A protein surface that mixes exposed hydrocarbon, charged side chains and open backbone sets a binder a problem of placement. Nonpolar groups gain from being covered, whereas polar groups must be repaid for the water they give up, and the two kinds may lie side by side. Here that surface belonged to an ArsR family transcriptional regulator from Cutibacterium granulosum, and the binder was a nanobody (VHH). Every structure and outcome below was a computer prediction of binding, based on how a model rated the interface, and none was measured.

The target sequence was: MGKYEDQPDREAIRLVHVCRALGDPLRLEAAALLFEAGELRCGDLAKSLGVPLSTLSPHLKTLREAGVTSARKEGTTRWSSLRVDDLNARFPGLVTALVAERSDHS

The starting nanobody was: EVQLVESGGGLVQTGGSLRLSCTASGSISSLWNVGWYRQVPGTQYELVAGIVNGDTINYEDSVKGRFTISRDNAKNTLYLQMNSLKPEDTGMYYCAGRYRGSLELSWGQGTQVTVSS

Residues were numbered sequentially along each chain, without an antibody numbering scheme. The nanobody began with its three variable loops (CDR1 to CDR3) and part of its framework against the target's helices and the loop from Gly50 to Pro52. Each mutant was built on the running best and compared with it. All swaps were in the binder.

The first mutant combined Trp32 to Lys with Asn53 to Thr, and was predicted to bind much more weakly. Trp32, in CDR1, had rested against the target's Glu29, and Asn53, in CDR2, against its Pro25. The model could not place the mutant reliably. Lysine might have paired with the glutamate, but it lacks the broad face of an indole ring. Losing that face was a plausible cost, though the two swaps could not be separated.

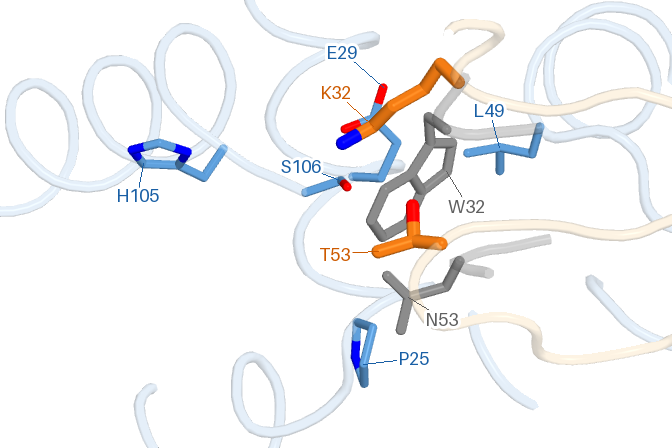
Trp32 to Lys and Asn53 to Thr near the target's Pro25, Glu29 and Leu49, with old side chains in gray, new ones in orange and target residues in blue. Each close-up shows one of several predicted models, with close polar atoms joined by dashes; the text goes by what most predictions agree on, which may be fewer bonds.

Asn53 to Phe, together with Arg98 to Pro, had a strongly negative predicted effect. Besides Asn53's contact with Pro25, this put at risk the several jobs of Arg98 in CDR3. The arginine had formed a salt bridge with the target's Glu29, leaned on its Leu33 and hydrogen-bonded to the backbone of its Ser48. Proline offers neither charge nor a hydrogen-bond donor, which may explain why no dependable complex emerged.

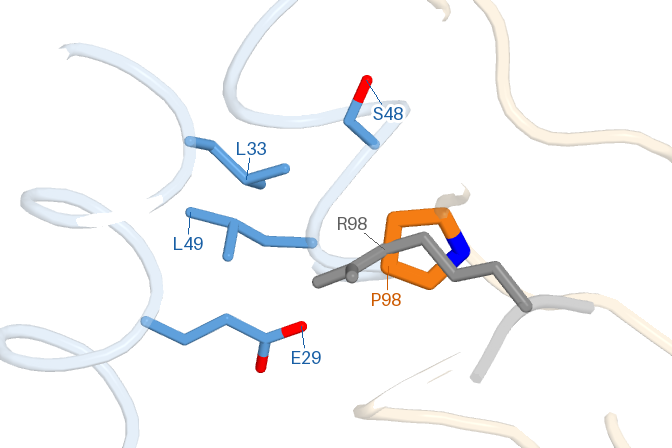
Arg98 to Pro, with the target's Glu29, Leu33, Ser48 and Leu49.

With Asn58 to Arg alone, predicted binding was far weaker. This CDR2 asparagine had lain against Val51 and Pro52 of the target, and the mutant had no well-defined binding mode. A long, charged side chain was probably a poor match for two nonpolar residues that offered it no counter-charge.

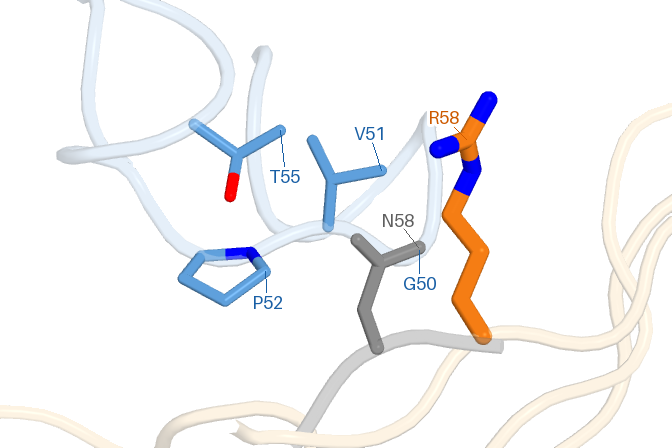
Asn58 to Arg beside the target's Gly50, Val51, Pro52 and Thr55.

A mutant carrying Tyr99 to Gln and Ser102 to Gln, both in CDR3, was predicted to bind more tightly and became the running best. Position 99 made no lasting contact with the target before or after, and position 102 only grazed the target's Leu33 in either form. The binder's Arg100 even lost its packing against the target's Glu101, though it kept the salt bridge. The contacts did not explain the gain.

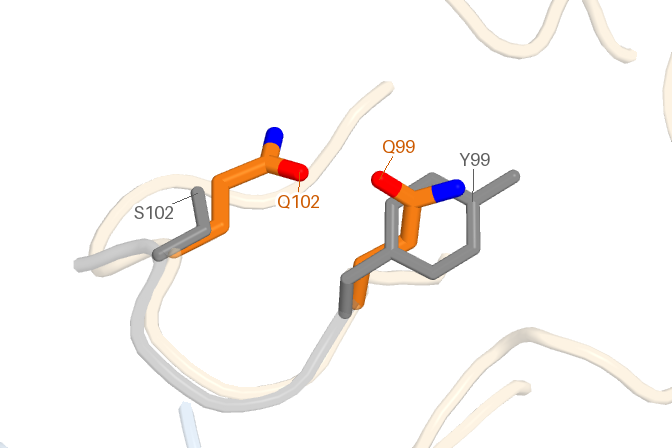
Tyr99 to Gln and Ser102 to Gln, with no target residue close enough to be drawn.

The predicted effect of Asn53 to Trp, Arg98 to Ile and Gly101 to Arg was sharply negative. Asn53 had met the target's Pro25, and Gly101, in CDR3, had brushed its Glu29 and Arg102. The mutant found no convincing position on the target. Isoleucine could not reproduce Arg98's salt bridge or side-chain hydrogen bonding, while the other swaps added bulk and brought a positive charge toward the target's Arg102. Any of these could have contributed.

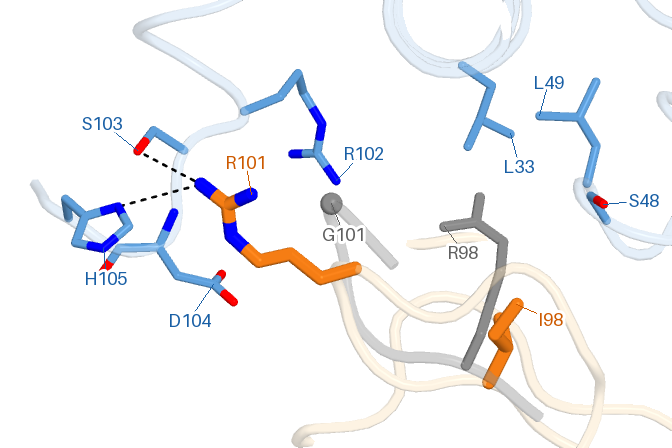
Arg98 to Ile and Gly101 to Arg, with the target's Leu33, Ser48, Leu49 and Arg102.

Arg100 to Lys, Gly101 to Pro and Leu105 to Val, all in CDR3, also gave much weaker predicted binding. Arg100 had formed salt bridges with the target's Glu29 and Glu101, and Leu105 had covered its Lys47 and Ser48. Although lysine kept the charge, the model could not settle on a complex. Proline may have denied the loop a shape that glycine allowed, or the shorter valine may have fallen short of the target.

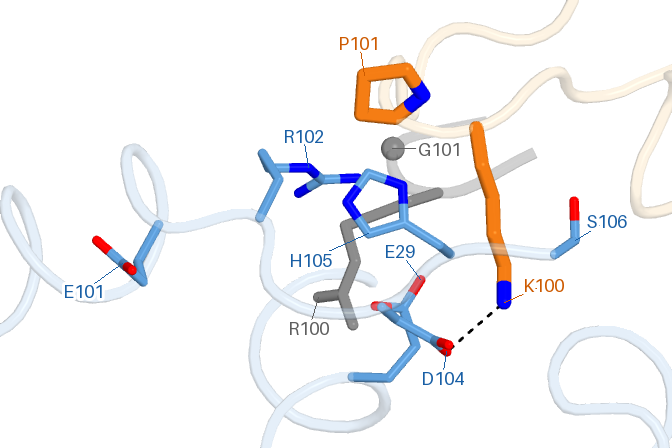
Arg100 to Lys and Gly101 to Pro near the target's Glu29, Glu101 and Arg102.

Asn33 to Thr, in CDR1, had a positive predicted effect and was carried forward. The asparagine had hydrogen-bonded to the backbone of the target's Ser48 and nestled against its Leu49. Threonine kept both interactions and added a hydrogen bond to the backbone of Leu49, while the binder's Val52 gained contact with the target's Val51. A compact side chain bearing both a hydroxyl and a methyl group seemed well suited to a helix end where open backbone adjoined a leucine.

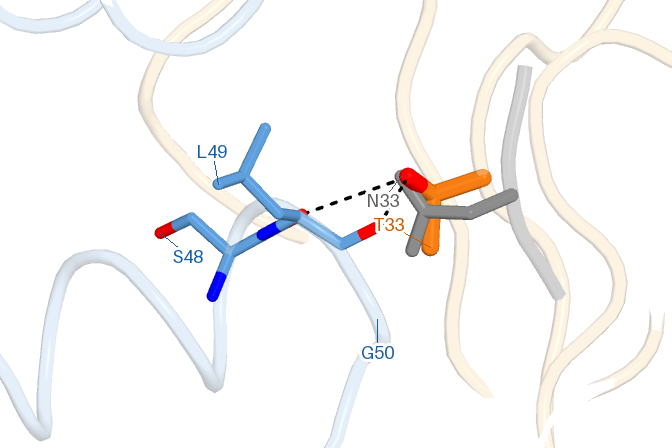
Asn33 to Thr against the target's Ser48, Leu49 and Gly50.

The mutant with Val52 to Pro, Tyr59 to Ser and Leu105 to Arg was predicted to bind far more weakly. In CDR2, Val52 had covered the target's Gly50 and Val51, whereas Tyr59 had only skimmed its Pro52. No trustworthy arrangement was found for the mutant. Proline could have distorted CDR2, and arginine would have put a positive charge where Leu105 had met the target's Lys47.

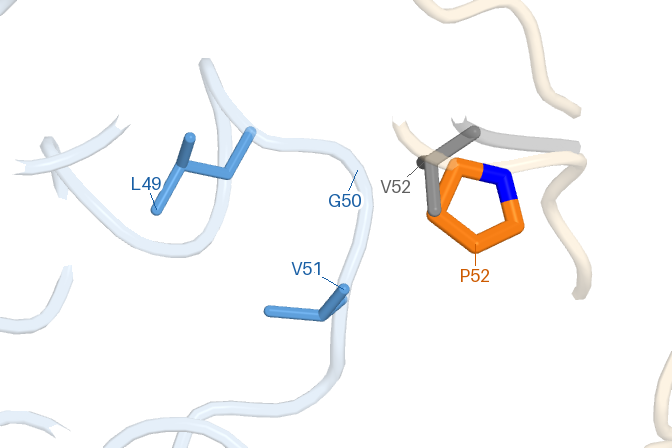
Val52 to Pro, laid onto the earlier design's pose, with the target's Leu49, Gly50 and Val51.

Leu103 to Asp, a single swap in CDR3, had a large negative predicted effect. The leucine had sat against the target's Ala37 and Leu40. Aspartate kept the backbone hydrogen bond to Ser48 and gained a salt bridge with the target's Arg102, but it gave up the nonpolar contacts and lay near the like-charged Glu36. Elsewhere, the binder's Arg98 came close to that same Arg102, and Thr33 lost its hydrogen bonds, although Trp32 gained one to the backbone of the target's Leu49. The new salt bridge evidently did not repay the lost packing and the repulsions.

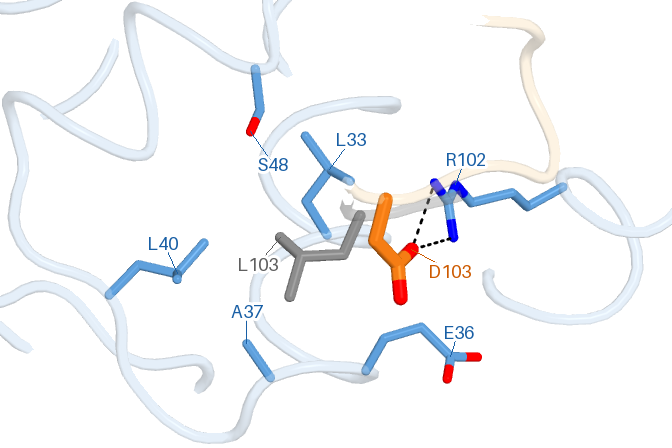
Leu103 to Asp among the target's Leu33, Glu36, Ala37, Leu40 and Arg102.

Leu103 to Val left predicted binding essentially unchanged, so the running best kept its leucine. Valine preserved the backbone bond to the target's Ser48 and the contact with Leu40, and it traded Ala37 for Leu33 and Glu36. Set beside the aspartate, this suggested that nonpolar character mattered more here than exact length.

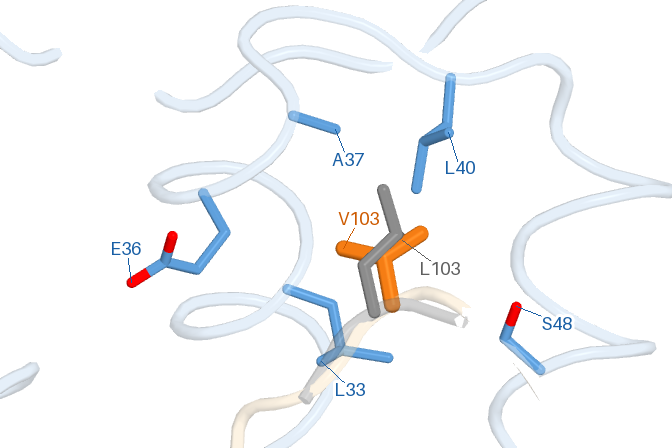
Leu103 to Val, with the target's Leu33, Glu36, Ala37, Leu40 and Ser48.

Asn53 to Lys, Arg100 to Asn and Leu105 to His together weakened predicted binding severely, and the mutant could not be docked with any certainty. The swaps removed Arg100's salt bridges to the target's Glu29 and Glu101, put a charge where Asn53 had met Pro25, and set a polar ring where leucine had covered Lys47 and Ser48. With so much altered, no single cause could be assigned.

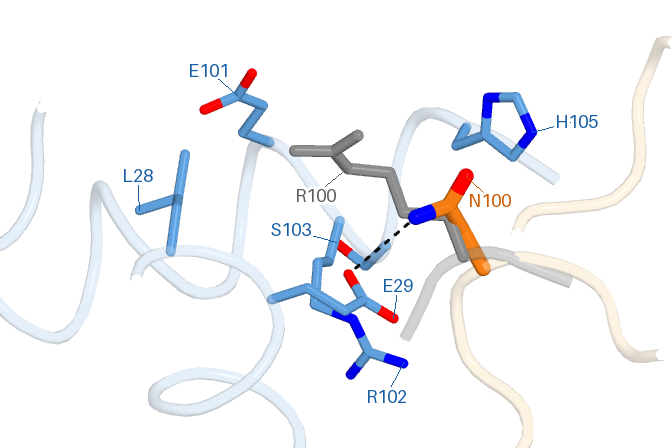
Arg100 to Asn near the target's Glu29, Glu101 and Arg102.

For Asn58 to His, the predicted effect was negative, though milder than that of arginine at this position. Histidine lay against the target's Val51 and Pro52 just as asparagine had, and the losses appeared elsewhere. Thr33 lost its hydrogen bond to the target's Ser48, Arg98 its packing against that serine, and Val52 its contact with the target's Val51. The larger ring may have nudged the binder out of its closest fit.

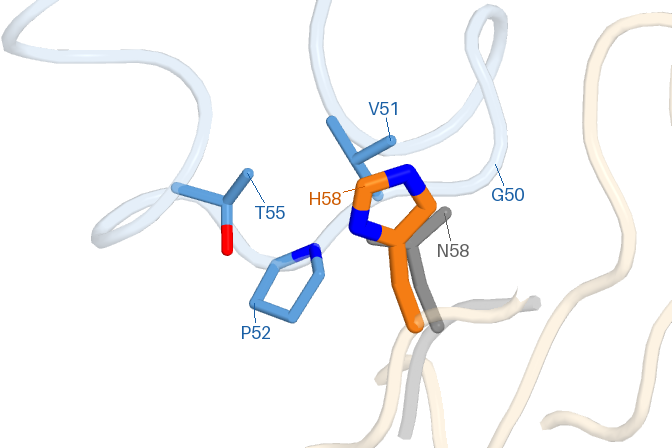
Asn58 to His beside the target's Gly50, Val51, Pro52 and Thr55.

A mutant joining Asn58 to Leu, Arg100 to Leu and Leu103 to Glu was predicted to bind much more weakly, and its placement was uncertain. Leucine at 58 looked chemically reasonable for the target's Val51 and Pro52, but at 100 it could offer the glutamates no polar partner. Glutamate at 103 put an acid where leucine had met Ala37 and Leu40, probably repeating the aspartate's mismatch.

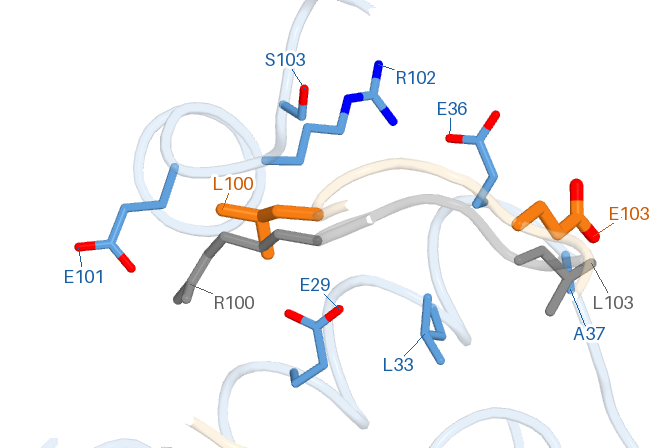
Leu103 to Glu and Arg100 to Leu, laid onto the earlier design's pose, with the target's Glu29, Leu33, Glu36, Ala37 and Glu101.

Trp32 to Asn, Asn58 to Leu and Arg98 to Leu had a heavily negative predicted effect, again leaving no credible complex. In the running best, Trp32 spanned the target's Leu26, Glu29 and Leu49, a patch too broad for asparagine. Leucine at 58 changed the contact with Val51 and Pro52, and at 98 it removed the salt bridge to Glu29. Every replacement of Trp32 or Arg98 had fared badly, but always in company with other swaps.

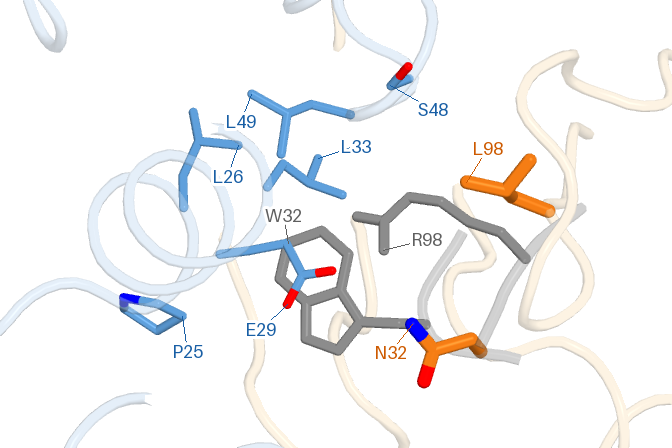
Trp32 to Asn and Arg98 to Leu, with the target's Leu26, Glu29, Leu33, Ser48 and Leu49.

Predicted binding fell steeply with Arg100 to Gln, Leu103 to Ile and Leu105 to Ile. Glutamine exchanged the salt bridges to the target's Glu29 and Glu101 for a hydrogen bond to its His105. Ile103 reached Leu33, Glu36 and Leu40 as valine had, but lost the backbone bond to Ser48. Ile105 left Lys47 and scarcely met Ser48, Thr33 lost its bond to that serine, and Val52 parted from the target's Val51. Even conservative swaps, it appeared, could accompany a general loosening around Ser48.

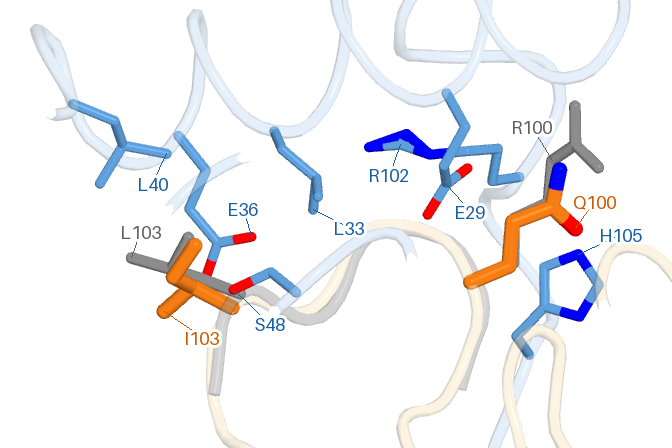
Arg100 to Gln and Leu103 to Ile, with the target's Glu29, Leu33, Glu36, Leu40, Ser48 and His105.

Asn58 to His, Arg100 to Ser and Leu103 to Val gave a mutant predicted to bind more tightly, and all three swaps entered the running best. His58 stayed against the target's Val51 and Pro52. Val103 met Leu33, Glu36 and Leu40 and kept the backbone bond to Ser48. Serine replaced the arginine's salt bridges with a hydrogen bond to Glu29, while Leu105 lost contact with Lys47. Those salt bridges were therefore dispensable in this setting. Since the histidine alone had been unfavorable and the valine neutral, the gain presumably came from the serine or from the combination, but serine was never tried alone.

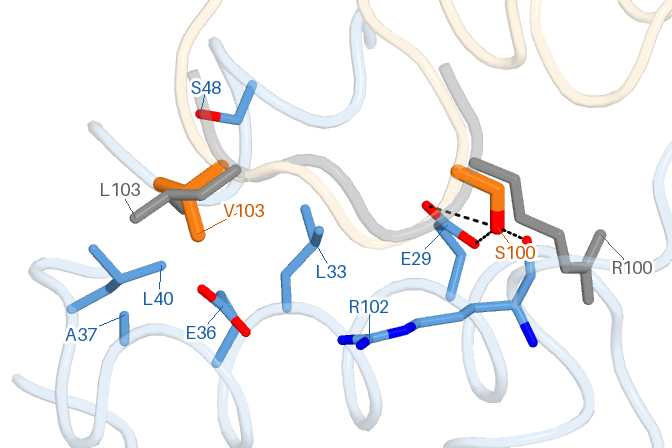
Leu103 to Val and Arg100 to Ser, with the target's Glu29, Leu33, Glu36, Leu40 and Ser48.

His58 to Leu with Ser100 to Tyr had a strongly negative predicted effect. The nanobody took up a different position, with Leu58 against the target's Val99 instead of Val51 and Pro52. Tyr100 lay by the target's Gly38 and Glu39, and the hydrogen bond to Glu29 was gone. The aromatic ring may not have fitted where serine had, although the leucine could also have driven the move.

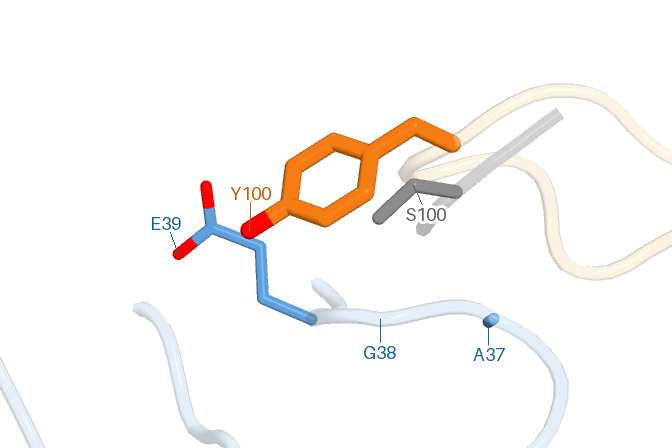
Ser100 to Tyr, with the old binder laid onto the new pose, near the target's Ala37, Gly38 and Glu39.

The best design overall thus carried Asn33 to Thr, Asn58 to His, Tyr99 to Gln, Arg100 to Ser, Ser102 to Gln and Leu103 to Val. It was predicted to bind far more tightly than the starting nanobody, and its interface was modelled with confidence.

Its sequence was: EVQLVESGGGLVQTGGSLRLSCTASGSISSLWTVGWYRQVPGTQYELVAGIVNGDTIHYEDSVKGRFTISRDNAKNTLYLQMNSLKPEDTGMYYCAGRQSGQVELSWGQGTQVTVSS

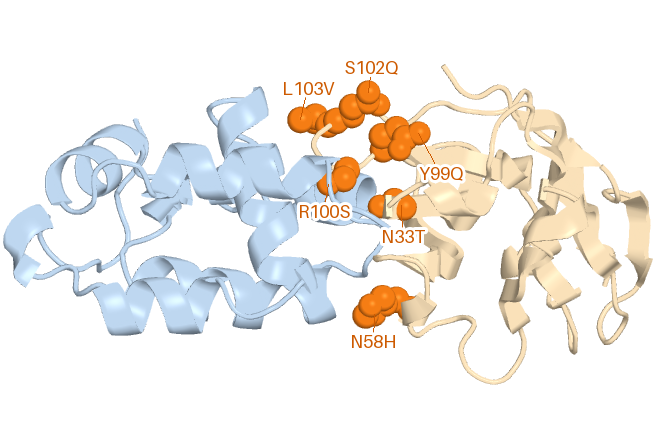
The whole final complex, with the target in pale blue, the binder in pale orange and the side chains that differ from the start as orange spheres.

The predictions favored a binder that satisfied the target's open backbone from Lys47 to Leu49. The framework's Tyr37 and Tyr45 hydrogen-bonded to Lys47, while Thr33, Arg98 and the backbone of Val103 bonded to Ser48. The small hydroxyl-bearing side chain at 33, which also reached Leu49, was the one gain traced to a single swap. The target's Glu29 was best served by Arg98's positive charge together with hydrogen bonds from Ser100 and the backbone of Gly101.

Around this polar center, the predictions favored close-fitting cover. Trp32 lay over the target's Leu26 and Leu49, Asn53 by its Pro25 and Leu105 by its Ser48, though none of these binder residues was tested alone. The binder's Leu47, Val52 and His58 covered the loop from Gly50 to Pro52. Position 58 suited asparagine, or histidine when accompanied by Ser100 and Val103, and position 103 suited leucine or valine beside the target's Leu40. The clearest things to avoid were arginine at 58 and an acid at 103 near the target's Glu36. Less firmly, the predictions argued against replacing Trp32 or Arg98, introducing proline into the contacting loops, or loosening the hydrogen bonds to Ser48.